# Side-chain replacements in a nanobody against a cupin protein

The target was an (S)-ureidoglycine aminohydrolase cupin domain-containing protein from Pseudomonadota, possibly a single domain of it: MLPALLNQTAPELQPWGTPEDIGAETLEGPIAVAGLLVLGTPETAISAGYYSATRGRYRVVYPFHEHATVLEGRVTITATATGRSVTYGPGDSWVITRGEELIWSIETDIVRKFYFATTGDL

The starting binder was a nanobody (VHH), numbered sequentially along its chain: QVQLVESGGGLVQAEGSLRLSCLVSGDLFGLLAMGWYRQAPGKQREFVARINLVDRISYADSVRGRFTISKDNSKKTLYLQMGSLQPEDTAVYYCRLFAFGVYWGQGTQVTVSS

A model of the two together, with the target as the first chain:
């Protein structure tokens, strides 16, 4: 069991660099991103972990199918194909599928999520 | 286990060319961000070029127009074609893969003589 509670102290996340360092594109920055795997490895099809990003905007094409819950902060995610835009705060969740192009607009000093992801087919 | 093995470094005269290769073992090639970084003696490691899963490419300003990043999915190999080399390009060049964490290769030495 790997709990992620809204009011718990977050684990220390590892610096991952900028959005460009994880395959995304900064639109309005600077942005620092960080993460920690708690299930799986870089080679496994299934993984879970924590991710954070600081205030700014970036574009990303999702490399996996993801369910995630926001633990802290606020992010607006816009699907570029449709223009649909949703704002997520603590306790809100999404499902994003591999290949979706999205814009993340981080509206607080930091946003932090707990995610479950797979690179497998649906 | 992902392993990255660089090759193609060496000694070259100024204005010369080299092609670096990074062979990626494992199943994560081409799915996530991949790139090249370099470290000159006494300096911090710096970004050179990267390519993401939709083939969006970025270059450092210092190499734009001279270096070309590319990949071959069937060979699981990332390339850096380096042209118009200058002594300032002398460094150890590292292949980097991001896949829910950061992987580095062992590095390959590039030395550009004047």
């Amino acid at each position: 069991m790997l709990p992620a509670l809204l009011n718990q102290t977050a684990p220390e996340l590892q610096p991952w660099g900028t959005p460009e360092d994880i395959g995304a594109e900064t639109l309005e920055g600077p942005i620092a991103v960080a993460g920690l795997l708690v299930l799986g490895t870089p080679e496994t099809a299934i993984s879970a972990g924590y991710y954070s990003a600081t205030r700014g905007r970036y574009r990303v094409v999702y490399p996996f199918h993801e369910h995630a819950t926001v633990l802290e902060g606020r992010v607006t995610i816009t699907a570029t194909a449709t223009g649909r835009s949703v704002t997520y705060g603590p306790g809100d969740s999404w499902v994003i599928t591999r290949g979706e192009e999205l814009i993340w607009s981080i509206e607080t000093d930091i946003v932090r999520k707990f995610y479950f992801a797979t690179t497998g087919d649906l | 286990q992902v392993q990255l093995v660089e090759s193609g470094g060496g000694l070259v005269q100024a204005e010369g060319s080299l092609r670096l290769s990074c062979l990626v073992s494992g199943d994560l090639f081409g799915l996530l961000a991949m790139g090249w970084y370099r470290q000159a003696p006494g300096k911090q490691r710096e970004f050179v070029a990267r390519i993401n899963l939709v083939d969006r490419i970025s270059y450092a300003d210092s190499v734009r127009g001279r270096f070309t990043i590319s990949k071959d999915n069937s060979k699981k190999t990332l390339y850096l074609q380096m042209g118009s080399l200058q002594p300032e390009d002398t460094a150890v060049y590292y292949c980097r893969l991001f896949a829910f964490g950061v992987y580095w290769g062992q590095g390959t030495q590039v030395t550009v003589s004047s």

The target site combined a short helix (E20, D21, I22), strand residues such as W16, E25 and V61, and loops carrying P42, P63 and F64. All structures and binding outcomes here were computed predictions, never measurements.

Each round tested one replacement against the parent sequence, the best design up to that point. The starting nanobody could not be placed reliably on the target.

## Round 1: Y103Q

Summary for Y103Q: a predicted setback. It exchanged an aromatic ring in CDR3 for a flexible amide. Neither version had a dependable pose, so contacts could not explain the result, and Y103 stayed.

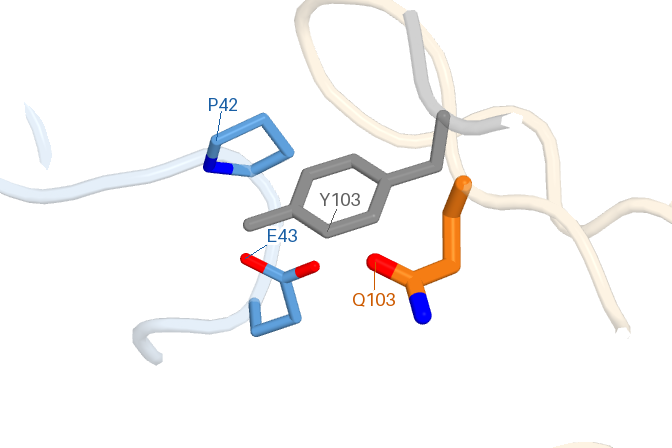
Y103Q with target P42 and E43, showing the old side chain in gray, the new one in orange and target residues in blue. Dashes in these pictures mark polar contacts in a single prediction; the text follows the consensus of the predictions, so the two can differ.

## Round 2: F100Y

The predictions marked F100Y as probably a worse binder. Tyrosine added a hydroxyl to this CDR3 ring, and such groups are costly to bury without a partner. With the pose still uncertain, that cause was only a guess.

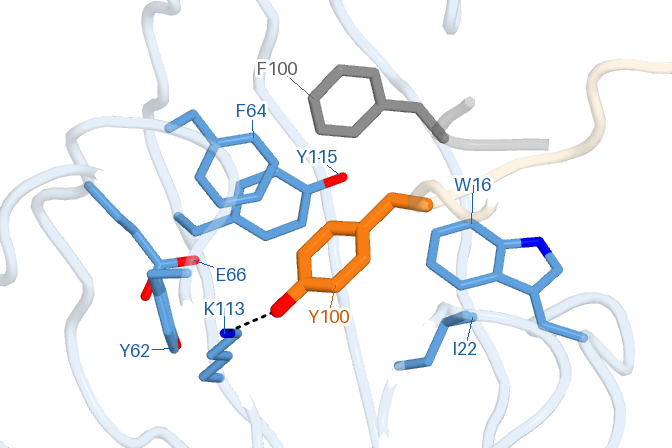
F100Y with target residues including W16, F64 and Y115.

## Round 3: R50N

R50N probably left the binder holding less tightly, by prediction. It removed a long, positively charged side chain from CDR2. The site's acidic residues might favor that charge, but no trustworthy pose showed it.

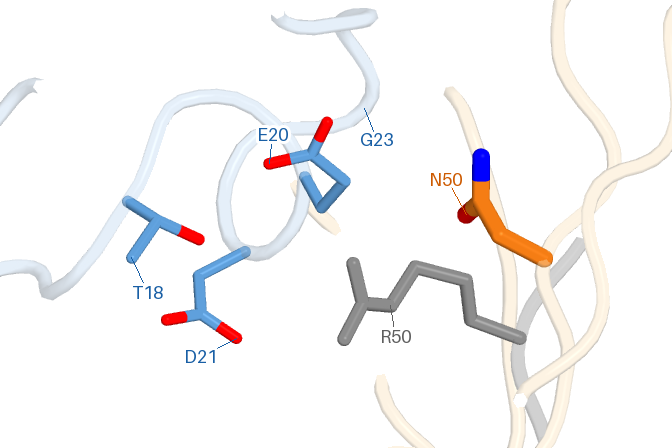
R50N with target T18, E20, D21 and G23.

## Round 4: F100I

For F100I, the computed verdict was a setback. Isoleucine kept this CDR3 position hydrophobic but traded a flat ring for a β-branched shape. The binding geometry remained unresolved, and F100 was retained.

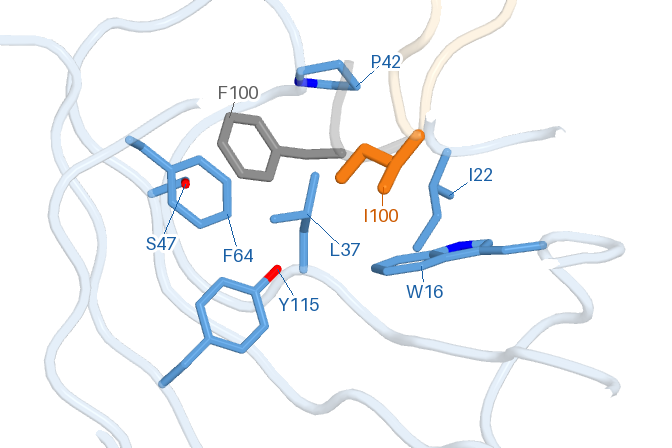
F100I with target residues including L37, F64 and Y115.

## Round 5: L28E

L28E was modelled as a probably weaker binder. It put a negative charge into CDR1, perhaps a poor match for an acidic site, though neither model was reliable enough to tell.

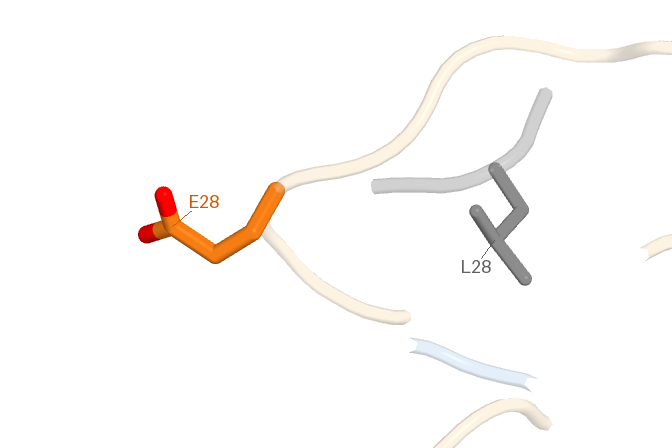
L28E with the old binder laid onto the new pose and no target residue near enough to draw.

## Round 6: L32F

L32F was expected to loosen the binder's hold. It placed a larger, rigid ring in CDR1 and brought the nanobody no nearer a settled pose. The starting design remained the parent sequence.

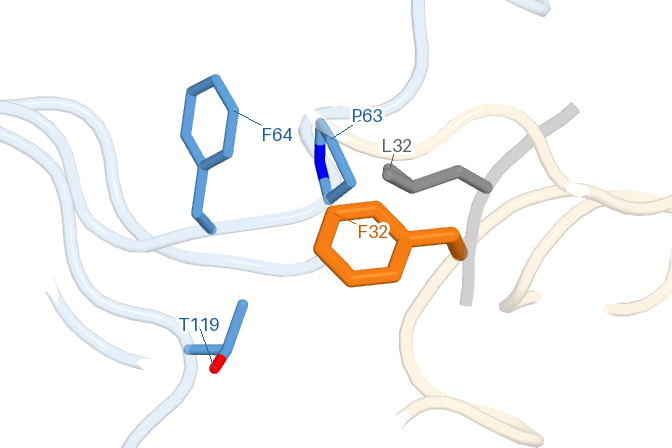
L32F with target P63, F64 and T119.

## Round 7: L28S

Summary for L28S: a predicted improvement. The nanobody now adopted a credible pose, with its S28 resting against target P42. Since glutamate had fared worse here, polarity alone seemed insufficient; a small, uncharged side chain may have let CDR1 sit closer. L28S was carried forward.

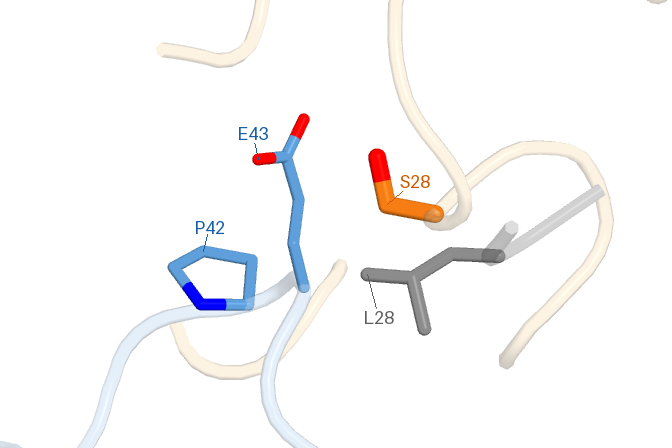
L28S with target P42 and E43.

## Round 8: F98D

The predictions rated F98D a much worse binder. In the parent sequence, F98 of CDR3 lay against target W16 and I22, and with aspartate the reliable pose vanished. A short, charged group was presumably a poor substitute for a ring on that hydrophobic surface.

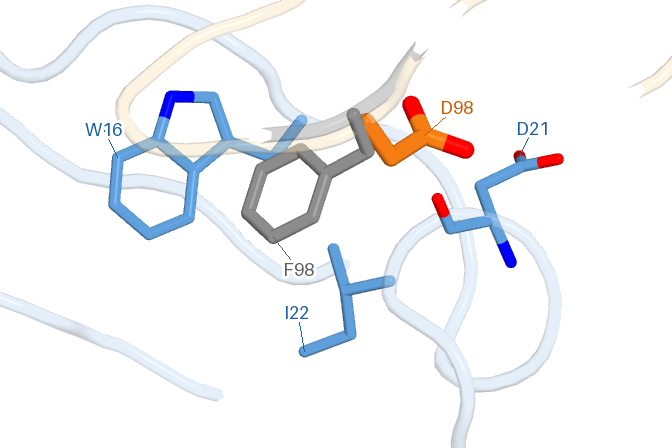
F98D laid onto the earlier design's pose, with target W16, D21 and I22.

## Round 9: L32M

L32M was predicted to tighten binding. In CDR1, leucine had touched target P63, whereas methionine reached F64 as well. Binder R56 also gained contact with target E25, while binder S28 left target P42 and binder V102 left target W16.

A slender, flexible chain may have fitted where the phenylalanine tried earlier could not. L32M joined the parent sequence.

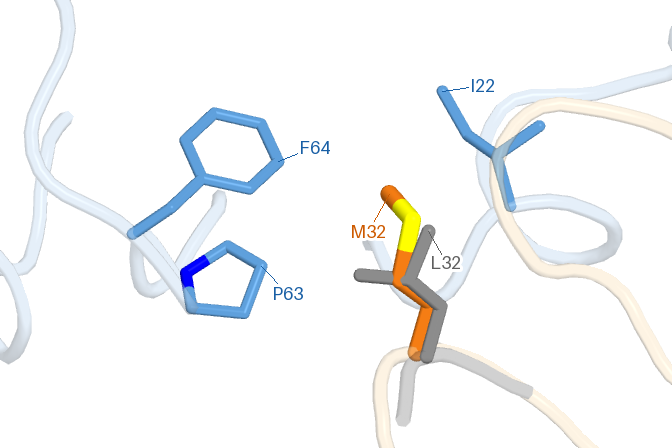
L32M with target I22, P63 and F64.

## Round 10: L53H

For L53H, the computed verdict was a large improvement. Histidine preserved this CDR2 position's packing against target P63 and added a hydrogen bond to the backbone of target V61. Binder S28 returned to target P42, and binder M32 reached target I22.

The compact polar ring could both pack and hydrogen-bond, which plausibly seated the neighboring loop better too. L53H was kept.

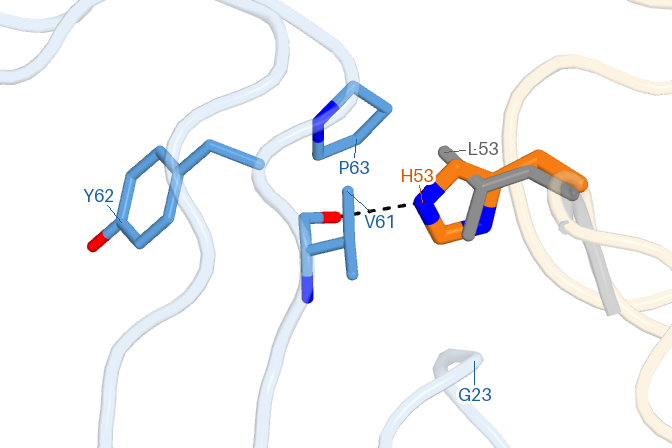
L53H with target G23, V61, Y62 and P63.

## Round 11: M34I

M34I was modelled as probably a neutral change. Neither side chain at this CDR1 position made lasting contact with the target, consistent with the tolerance of a hydrophobic swap. The parent sequence kept M34.

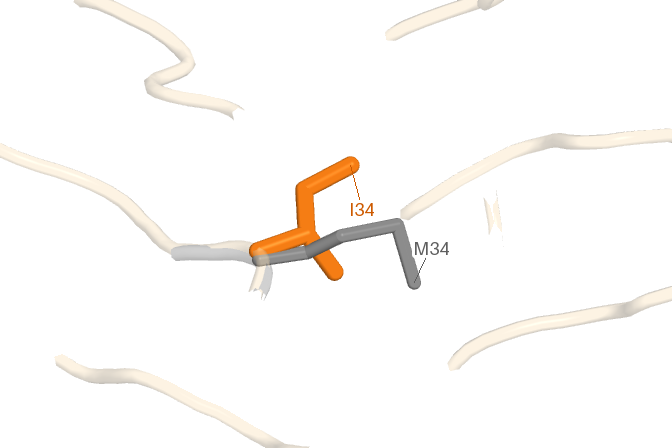
M34I, with no target residue near enough to draw.

## Round 12: H53R

H53R was expected to weaken binding greatly. Arginine still leaned on target P63 but lost the hydrogen bond to the target's V61 backbone. Leucine had lacked that bond too, suggesting that histidine's reach and geometry mattered more than simply being polar. H53 stayed.

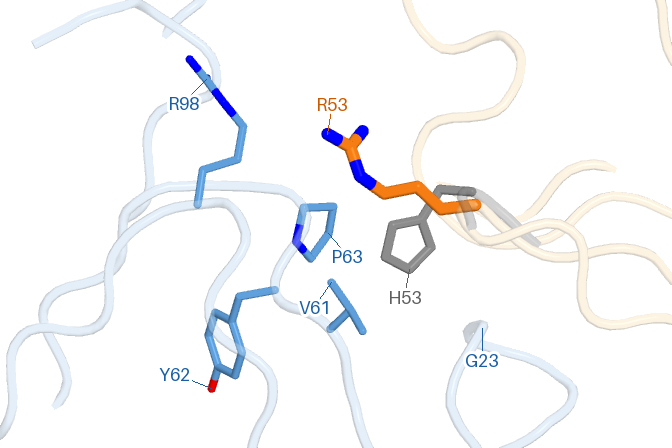
H53R with target residues including V61, P63 and R98.

## Round 13: R56P

Summary for R56P: a large predicted setback. R56 in CDR2 had packed against target E25 and formed a salt bridge with it, while lying near the like-charged target R59. Proline made no persistent contact.

New hydrogen bonds involving backbone atoms, from binder Q1 to target E43 and binder S28 to target P42, did not compensate. Proline restricts the backbone and lacks an amide hydrogen, so it may have distorted CDR2.

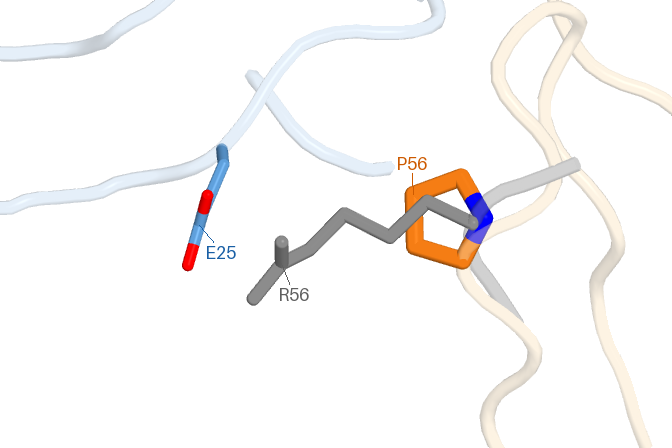
R56P with target E25.

## Round 14: F100L

The predictions rated F100L about as good a binder as the parent sequence. F100 had nestled among target L37, F64, Y115 and A117, while leucine held only F64. The contacts did not explain why that loss cost so little; hydrophobic bulk against F64 may have sufficed. F100 was retained.

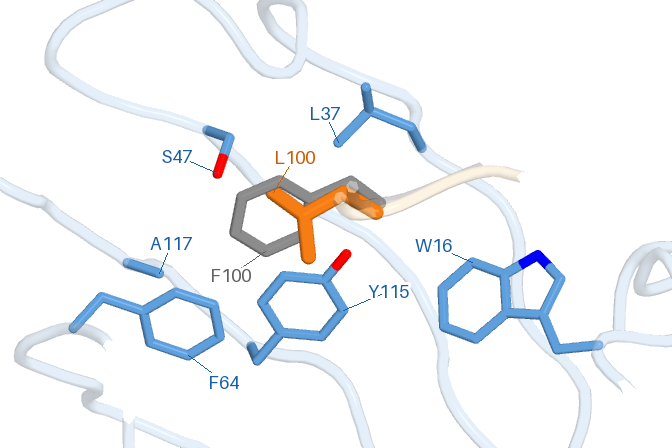
F100L with target residues including L37, F64, Y115 and A117.

## Round 15: A99G

A99G was predicted to loosen the binder's hold considerably. The alanine in CDR3 had pressed against target P42, and glycine lost that contact. Binder S28 also left P42, although binder F100 picked up target S47. Removing the methyl group probably cost both packing and loop stiffness, and A99 stayed.

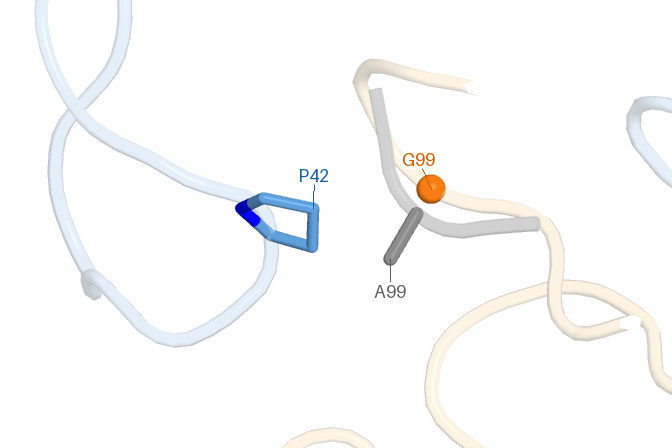
A99G with target P42.

## Round 16: R56Y

For R56Y, the computed verdict was a setback. Tyrosine still packed against target E25 but could not form the salt bridge. Its bulky ring may have suited this charged edge poorly, and it was not adopted.

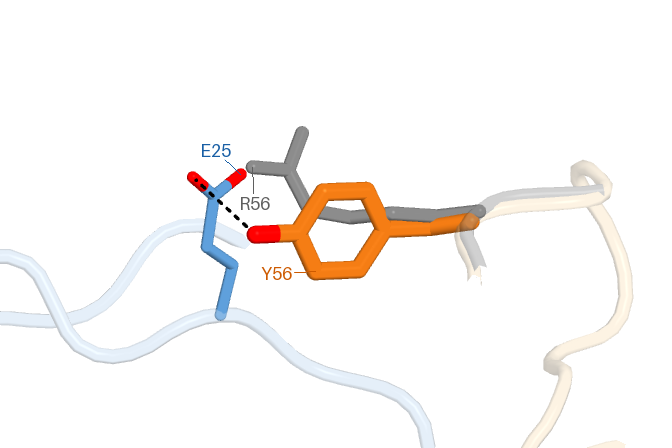
R56Y with target E25.

## Round 17: R56H

R56H was modelled as probably a neutral change. Histidine had no sustained contact with the target, giving up both the E25 salt bridge and the proximity to R59.

The salt bridge therefore appeared dispensable, perhaps because repulsion from target R59 offset it. Its loss alone could not explain the proline and tyrosine results. The parent sequence kept R56.

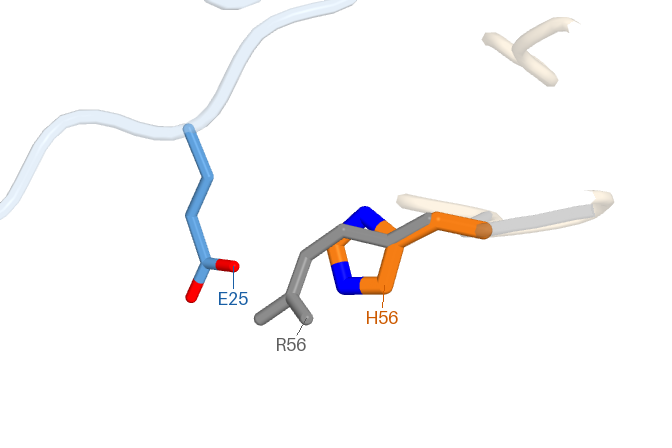
R56H with target E25.

## Round 18: F100N

F100N was expected to reduce affinity. Asparagine touched target L37 but lost F64, Y115 and A117. Elsewhere, binder Q1 gained a backbone hydrogen bond to target E43, and binder R56 a salt bridge with target E101. Given leucine's neutral result, the small polar amide seemed ill-suited to this hydrophobic patch, and F100 remained.

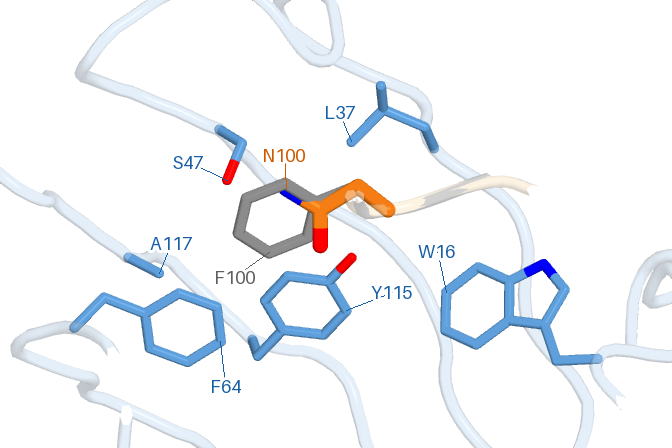
F100N with target residues including L37, F64, Y115 and A117.

## Round 19: N52F

Summary for N52F: a large predicted setback. N52 in CDR2 had sat against target G23 and hydrogen-bonded to its backbone. Phenylalanine touched target G23 and E20 but could not make that bond. The ring probably left a backbone polar group unsatisfied, so N52 was kept.

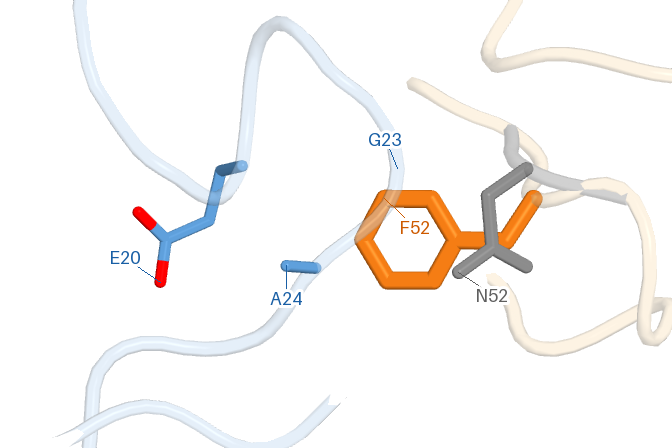
N52F with target E20, G23 and A24.

## The resulting design

The best design carried L28S, L32M and L53H. It had a confidently modelled interface and was predicted to bind far better than the start.

Its sequence was: QVQLVESGGGLVQAEGSLRLSCLVSGDSFGLMAMGWYRQAPGKQREFVARINHVDRISYADSVRGRFTISKDNSKKTLYLQMGSLQPEDTAVYYCRLFAFGVYWGQGTQVTVSS

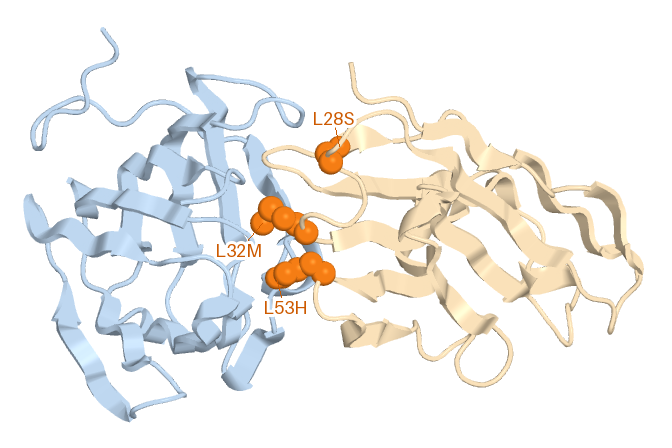
The whole final complex, with the target in pale blue, the binder in pale orange and side chains that differ from the start as orange spheres.

## What this target wants from a binder

The predictions favored hydrophobic packing from CDR3: an aromatic F98 against target W16 and I22, alanine at 99 against target P42, and phenylalanine or leucine at 100 against target F64. In CDR1, they favored a small, neutral S28 beside target P42 and a flexible M32 across target I22, P63 and F64.

In CDR2, they favored compact polar side chains that reached the target's backbone, with N52 bonding to G23 and H53 to V61. Target D21 was engaged by a salt bridge from binder R50 and hydrogen bonds from binder Y37 and R96, although the latter two were never varied. Binder position 34 tolerated isoleucine, and position 56 tolerated histidine.

The largest predicted penalties came from aspartate at binder position 98, glycine at 99, phenylalanine at 52, arginine at 53 and proline at 56. Tyrosine at 56 and asparagine at 100 were also disfavored, as were Y103Q, F100Y, F100I, R50N, L28E and L32F, though these were tested only before a reliable pose emerged.